Q: The target is the molecular chaperone DnaK from Pelagibaculum spongiae: MLGIRYKKLRWWLQIMASNQLIQDTLDSLREQLQAELVQGNDSAAAVELDQNKVGRLSRMDAMQQQAMQQARLRSIQKRLSDIHRAEEALQHDEYGLCEECGEAISKQRMQVRPESVLCIGCAEKMEH

The starting nanobody is: QVQLVETGGGLVQPGGSLKLSCAASGSIVILVGRGWYRQAPGKQRELVATMLPKDRIISEDSVKGRFTISRDNAKNTVYLQMNSLKPEDTAVYYCNAEPLLGEDNGYWGQGTQVTVSS

This is the structural model for those sequences.
Amino acid sequence: MLGIRYKKLRWWLQIMASNQLIQDTLDSLREQLQAELVQGNDSAAAVELDQNKVGRLSRMDAMQQQAMQQARLRSIQKRLSDIHRAEEALQHDEYGLCEECGEAISKQRMQVRPESVLCIGCAEKMEH
Amino acid sequence: QVQLVETGGGLVQPGGSLKLSCAASGSIVILVGRGWYRQAPGKQRELVATMLPKDRIISEDSVKGRFTISRDNAKNTVYLQMNSLKPEDTAVYYCNAEPLLGEDNGYWGQGTQVTVSS
Repeated sequence: MLGIRYKKLRWWLQIMASNQLIQDTLDSLREQLQAELVQGNDSAAAVELDQNKVGRLSRMDAMQQQAMQQARLRSIQKRLSDIHRAEEALQHDEYGLCEECGEAISKQRMQVRPESVLCIGCAEKMEH
Repeated sequence: QVQLVETGGGLVQPGGSLKLSCAASGSIVILVGRGWYRQAPGKQRELVATMLPKDRIISEDSVKGRFTISRDNAKNTVYLQMNSLKPEDTAVYYCNAEPLLGEDNGYWGQGTQVTVSS
């Protein structure tokens, strides 16, 4: 019969650490980020309503809150775009390779951001 | 660098219920498998239930219909609701988490004792 049950699960996970598990992970991340995007839009609208309704909030405090929300929304939108690019890479057997320099993206980076399409060095250059 | 903390074990009579919790902390690593294993004295550790991406669940046949795995992403916590407990369910229950692209062992909690006895 089959041997140790957790050994079977780990073998299955190793096979599923192939394209299907990666794709399922990206799907789950997309769903999470889309939900966060909706929540962020509601929060941004609520802040705008408070500023109009009360009229006495510090303009600097309200601007700081709006800037933080806009930065968060831009980050979510970029991650959603990166998921699409990572899916394209997966379909072409290029998942885990940096789009700019072609070198392998570190395993640690992919475990934190499975949607990564740039190594840390290339990503830092793009952000500056 | 992921730490897993199990809670909720204890002593219960046959037919009773327990709910185990497993909170993950200490890292932002994406965990693609979250679940529970158990080990009775003198026996090998066996899968009880695990949750994979897209809420796919794998569970041992002997616990199907009695044990339900669920999660709360805001708390980074996975739960095991154990109903209709039997003496055969007596074991140390271990929380497990598997990262994407993991090579060897995943992350393990220290275990929580579940004892089902009259």

A: All structures and binding effects here are computed predictions, not measurements.

Q: With residues numbered sequentially along each chain, what do the binder edits I28S and E98G do to the strength of the complex?

A: They are predicted to weaken it greatly, so the starting design remains the baseline. I28 in CDR1 rests against target V112, and E98 in CDR3 against target L13. Shrinking both may remove that support, but the mutant cannot be placed reliably.

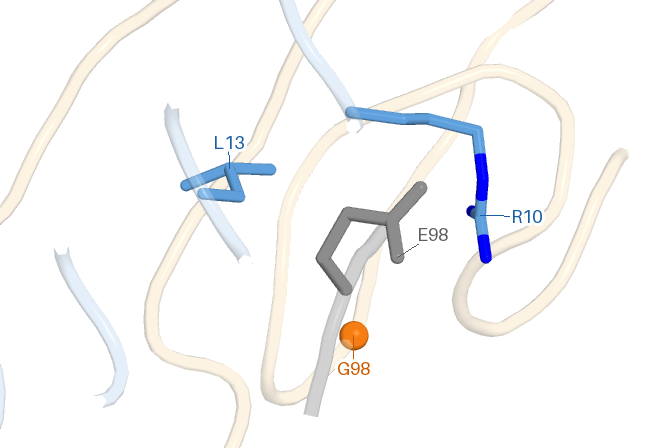
E98G near target R10 and L13, overlaid on the baseline pose, with the old side chain gray, the new orange and target residues blue. Each close-up shows one of several predicted models, with close polar atoms joined by dashes; the text follows the consensus of the predictions, so the two can differ.

Q: How would binding shift if the binder took on E98L and N105F?

A: It would probably strengthen, making this the baseline. In CDR3, L98 trades target L13 for W12 and M16. N105 only grazes target R10, whereas F105 lies against I4, Y6 and W12. Nonpolar side chains plausibly suit this greasy patch, though neither edit is isolated.

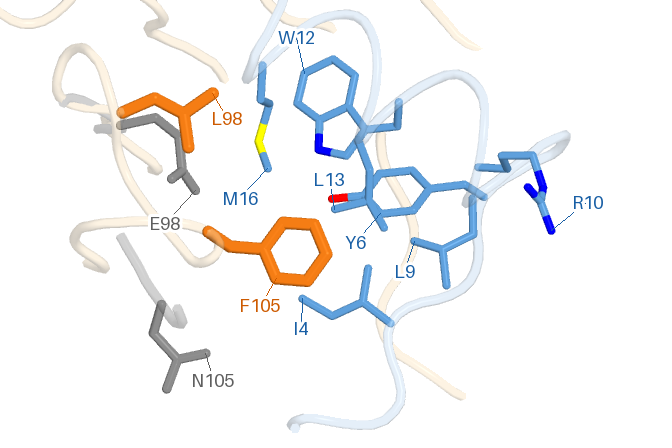
N105F and E98L among target I4, Y6, W12, L13 and M16.

Q: Which better describes the I28F, F105V mutant: a stronger binder than the baseline, or a weaker one?

A: A weaker one, by prediction. F28 only brushes target V112, and V105 keeps none of the ring's contacts with target I4, Y6 and W12. The pose also moves. Hydrophobicity apparently needs a fitting shape too.

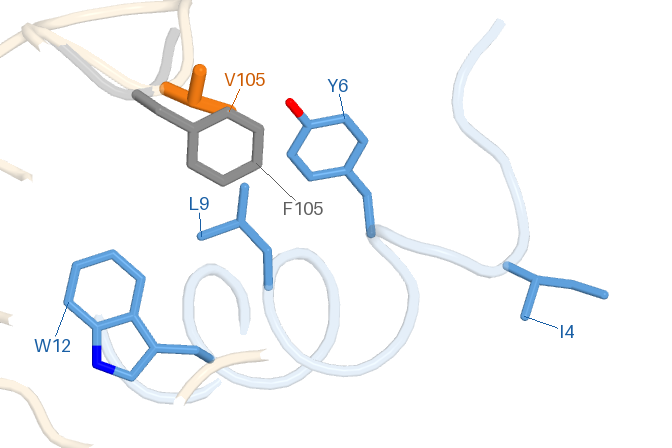
F105V beside target I4, Y6, L9 and W12.

Q: What do I58W, L100F, L101D and F105I do to the complex?

A: They sharply weaken predicted binding. In the baseline, I58 in CDR2 meets target W11, while CDR3's L100, L101 and F105 meet target I22, M110 and the I4 patch, respectively. A charge beside M110 could be costly, but without a trustworthy pose no single edit can be blamed.

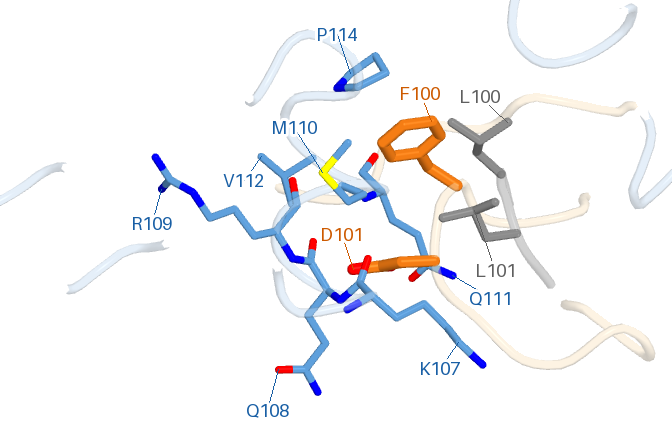
L100F and L101D overlaid on the baseline pose, near target K107, M110, Q111 and P114.

Q: How would binding shift with V29T, K54R, L98R and L101F?

A: It would likely weaken greatly. The edits disturb K54's salt bridge to target D27 and put a charge where L98 meets target W12 and M16. Either might hurt, but the mutant's placement is too uncertain to tell.

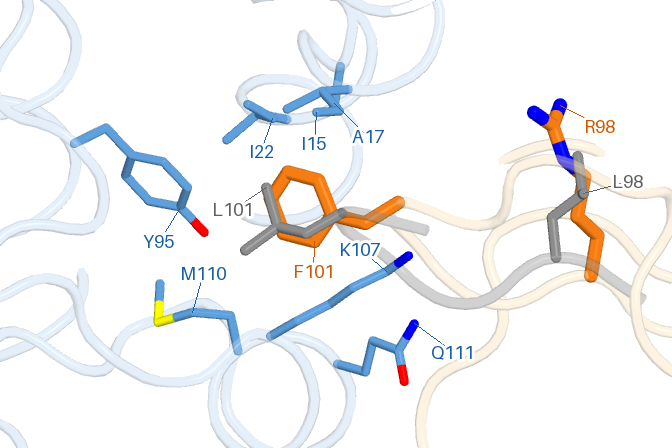
L101F and L98R with target I15, I22, Y95 and M110.

Q: Is the I58V, E103W mutant a stronger binder or a weaker one?

A: A weaker one, as modelled. V58 still touches target W11, but CDR3's E103 gives up its salt bridge to target K107 for a tryptophan that hardly engages. Binder R45 also loses a backbone hydrogen bond to target R5. These losses may contribute.

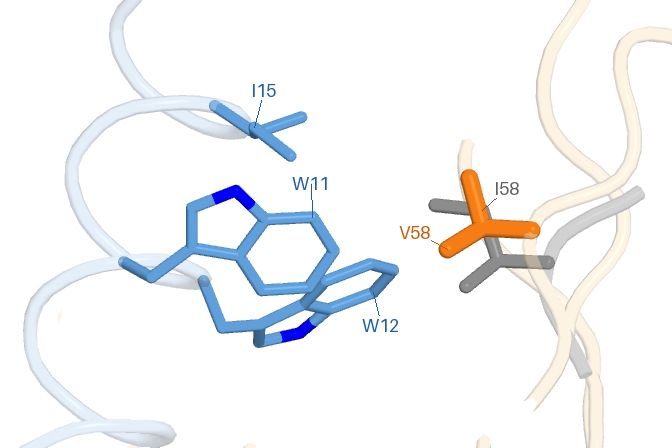
I58V beside target W11, W12 and I15.

Q: What do I28M and L100F do to the strength of the complex?

A: They strengthen it in the prediction, and both join the baseline. M28 retains the contact with target V112. F100 keeps leucine's contact with target I22 and backbone hydrogen bond to Q111, while adding T25, Y95, M110 and P114. The broader ring seems to fill this largely nonpolar site better, although M28 may share the credit.

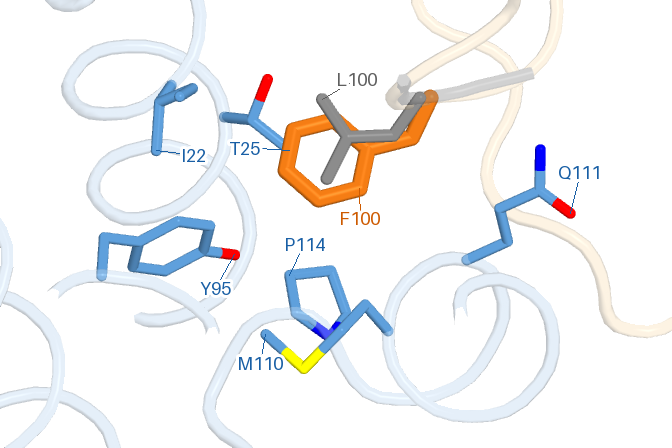
L100F among target I22, T25, Y95, M110, Q111 and P114.

Q: How would binding shift with M28P, G33A, G102E and D104G?

A: It would probably strengthen, and all four carry forward. In CDR1, P28 still meets target V112, and A33's added methyl reaches target W12. In CDR3, E102 hydrogen-bonds to target Q111, which glycine only skimmed, while position 104 has no stable contact either way. Salt bridges to target R5 and K107 disappear, and the gain belongs to the set.

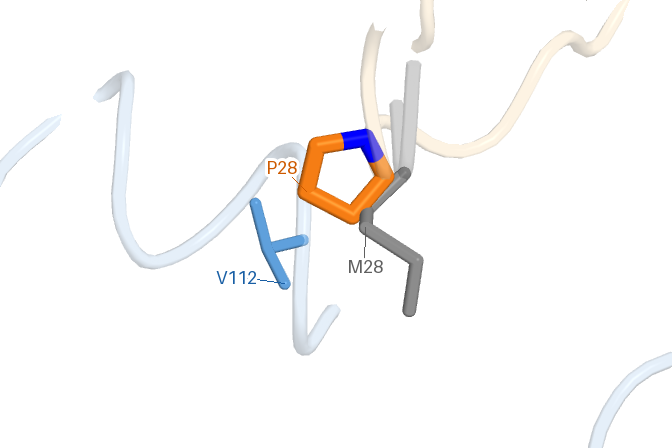
M28P beside target V112.

Q: Is the P53R, I58L mutant stronger or weaker than that baseline?

A: Far weaker, by prediction. L58 preserves contacts with target W11 and W12. R53 keeps target L21 and D24 but loses T25, and neighbouring K54 loses its backbone hydrogen bond to target S28. Proline's rigidity may help hold CDR2 against this helix.

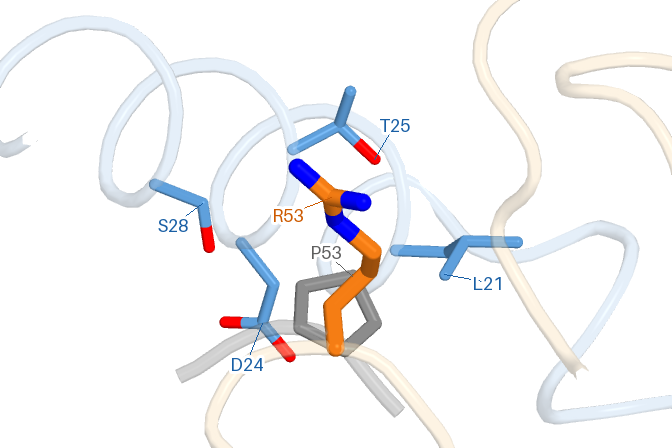
P53R beside target L21, D24, T25 and S28.

Q: What do R34M and L98A do to the complex?

A: Nothing notable is predicted, so the baseline stays. Position 34 in CDR1 has no lasting contact before or after. A98 largely withdraws from target M16, and E102 loses its bond to target Q111. Possibly in compensation, binder V32 reaches M16 and E103 regains its salt bridge to target K107.

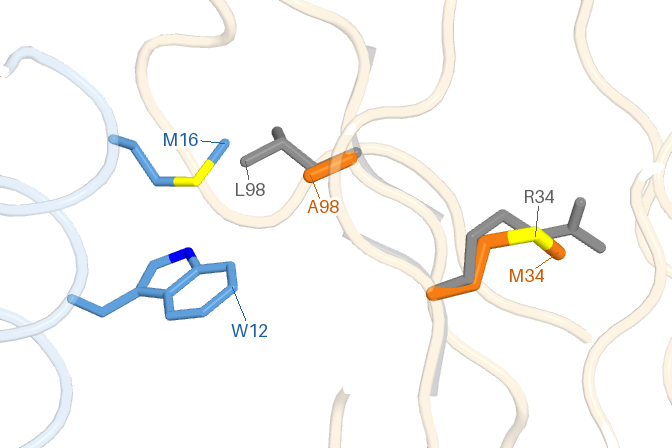
L98A and R34M with target W12 and M16.

Q: How would binding shift with V29L and V32Y?

A: It would likely weaken greatly. These CDR1 valines touch target Q111 and T25, respectively, and neither replacement holds a contact. The binder moves, losing I30's backbone hydrogen bond to target Q111 and P28's contact with target V112. The larger side chains may not fit.

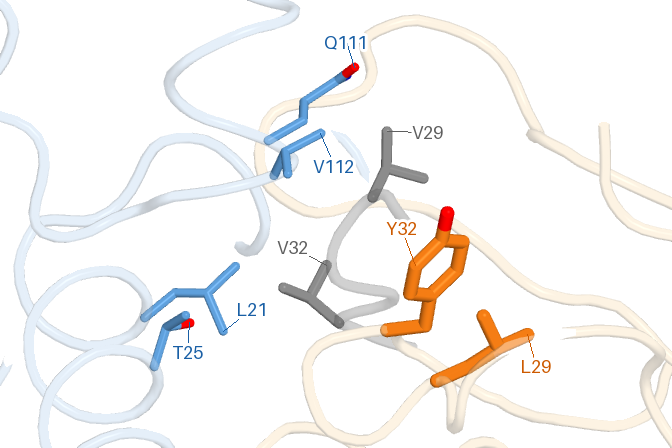
V32Y and V29L near target L21, T25, Q111 and V112.

Q: Do T50S and P99A make a stronger binder or a weaker one?

A: A weaker one is expected. In CDR2, serine lacks threonine's methyl and loses target W12. Position 99 in CDR3 only grazes target Q111 either way, so its contacts explain little, though removing proline might loosen the loop.

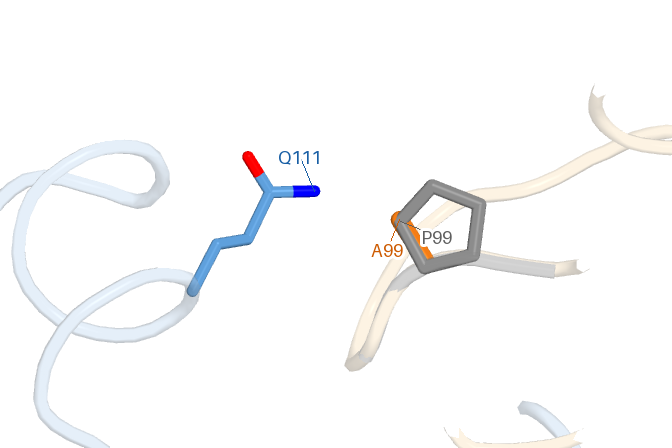
P99A beside target Q111.

Q: What do P28R, V29L, R56K and F105G do to the complex?

A: They weaken it greatly in the model, and the pose changes. R28 scarcely reaches target V112, and G105 loses target I4 and L9. L29 retains target Q111, and K56 in CDR2 gains a salt bridge to target D24, apparently too little to offset the lost nonpolar contacts.

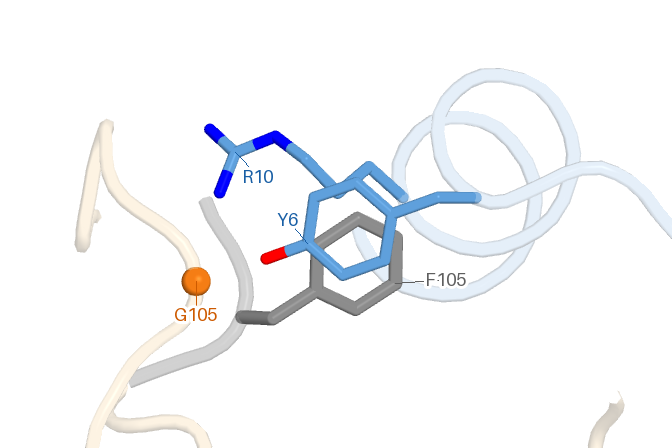
F105G near target Y6 and R10, with the baseline binder overlaid on the new pose.

Q: How would binding shift with P28I, F100L, E102S and F105D?

A: It would likely weaken greatly. I28 still meets target V112, but L100 loses target T25, Y95, M110 and P114, and S102 drops the hydrogen bond to target Q111. In a shifted pose, D105 exchanges target I4 and L9 for a salt bridge to R5. Again, new charge pairs seem unable to replace nonpolar contact.

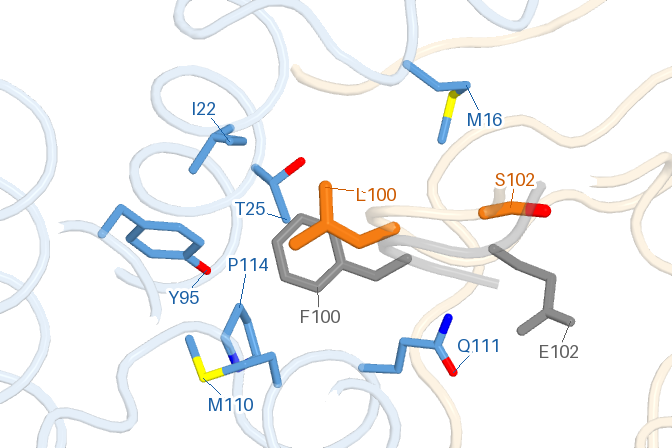
F100L and E102S among target I22, T25, Y95, M110, Q111 and P114.

Q: Is the P53S, K54R mutant stronger or weaker than the baseline?

A: Weaker, by prediction. S53 only skims the target helix where proline sits against L21, D24 and T25. R54 forms its salt bridge with target E31 instead of D27 and lacks the backbone hydrogen bond to S28, suggesting a looser fit for CDR2.

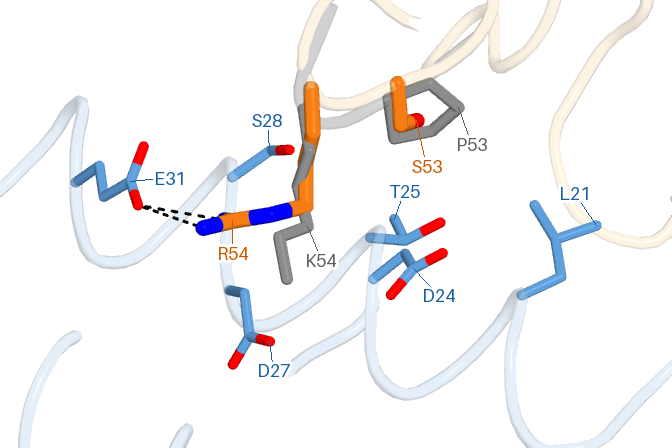
K54R and P53S beside target L21, D24, T25, D27, S28 and E31.

Q: Which design comes out best overall?

A: The one carrying I28P, G33A, E98L, L100F, G102E, D104G and N105F, with a confidently modelled interface and far stronger predicted binding than the start: QVQLVETGGGLVQPGGSLKLSCAASGSPVILVARGWYRQAPGKQRELVATMLPKDRIISEDSVKGRFTISRDNAKNTVYLQMNSLKPEDTAVYYCNALPFLEEGFGYWGQGTQVTVSS

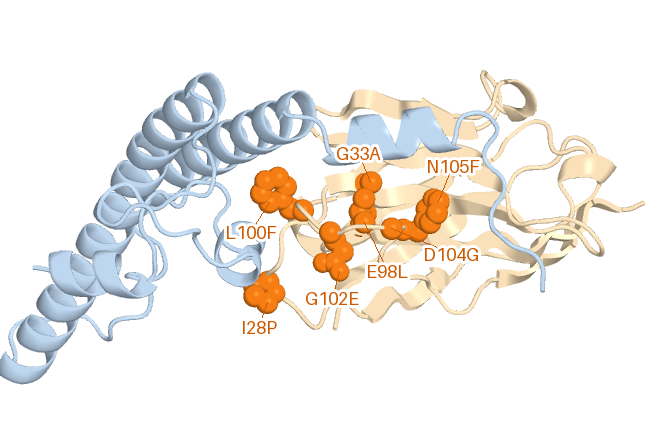
The final complex, with the target pale blue, the binder pale orange and side chains differing from the start as orange spheres.

Q: What does this target want from a binder?

A: The predictions favor two aromatic anchors in CDR3: F100 among target I22, Y95, M110 and P114, and F105 against target I4 and L9. They favor compact nonpolar CDR1 residues at 28, 29, 32 and 33, and hydrogen bonds to target Q111 from I30, F100 and E102. In CDR2, they prefer T50 against target W12, with P53 and K54 along the helix bearing target D27. Binder position 98 appears more tolerant.

They disfavor aromatic bulk at binder positions 28 or 32, replacing P53, and giving up either anchor, even where salt bridges appear instead. Because every mutant combines edits, each of these preferences remains an inference.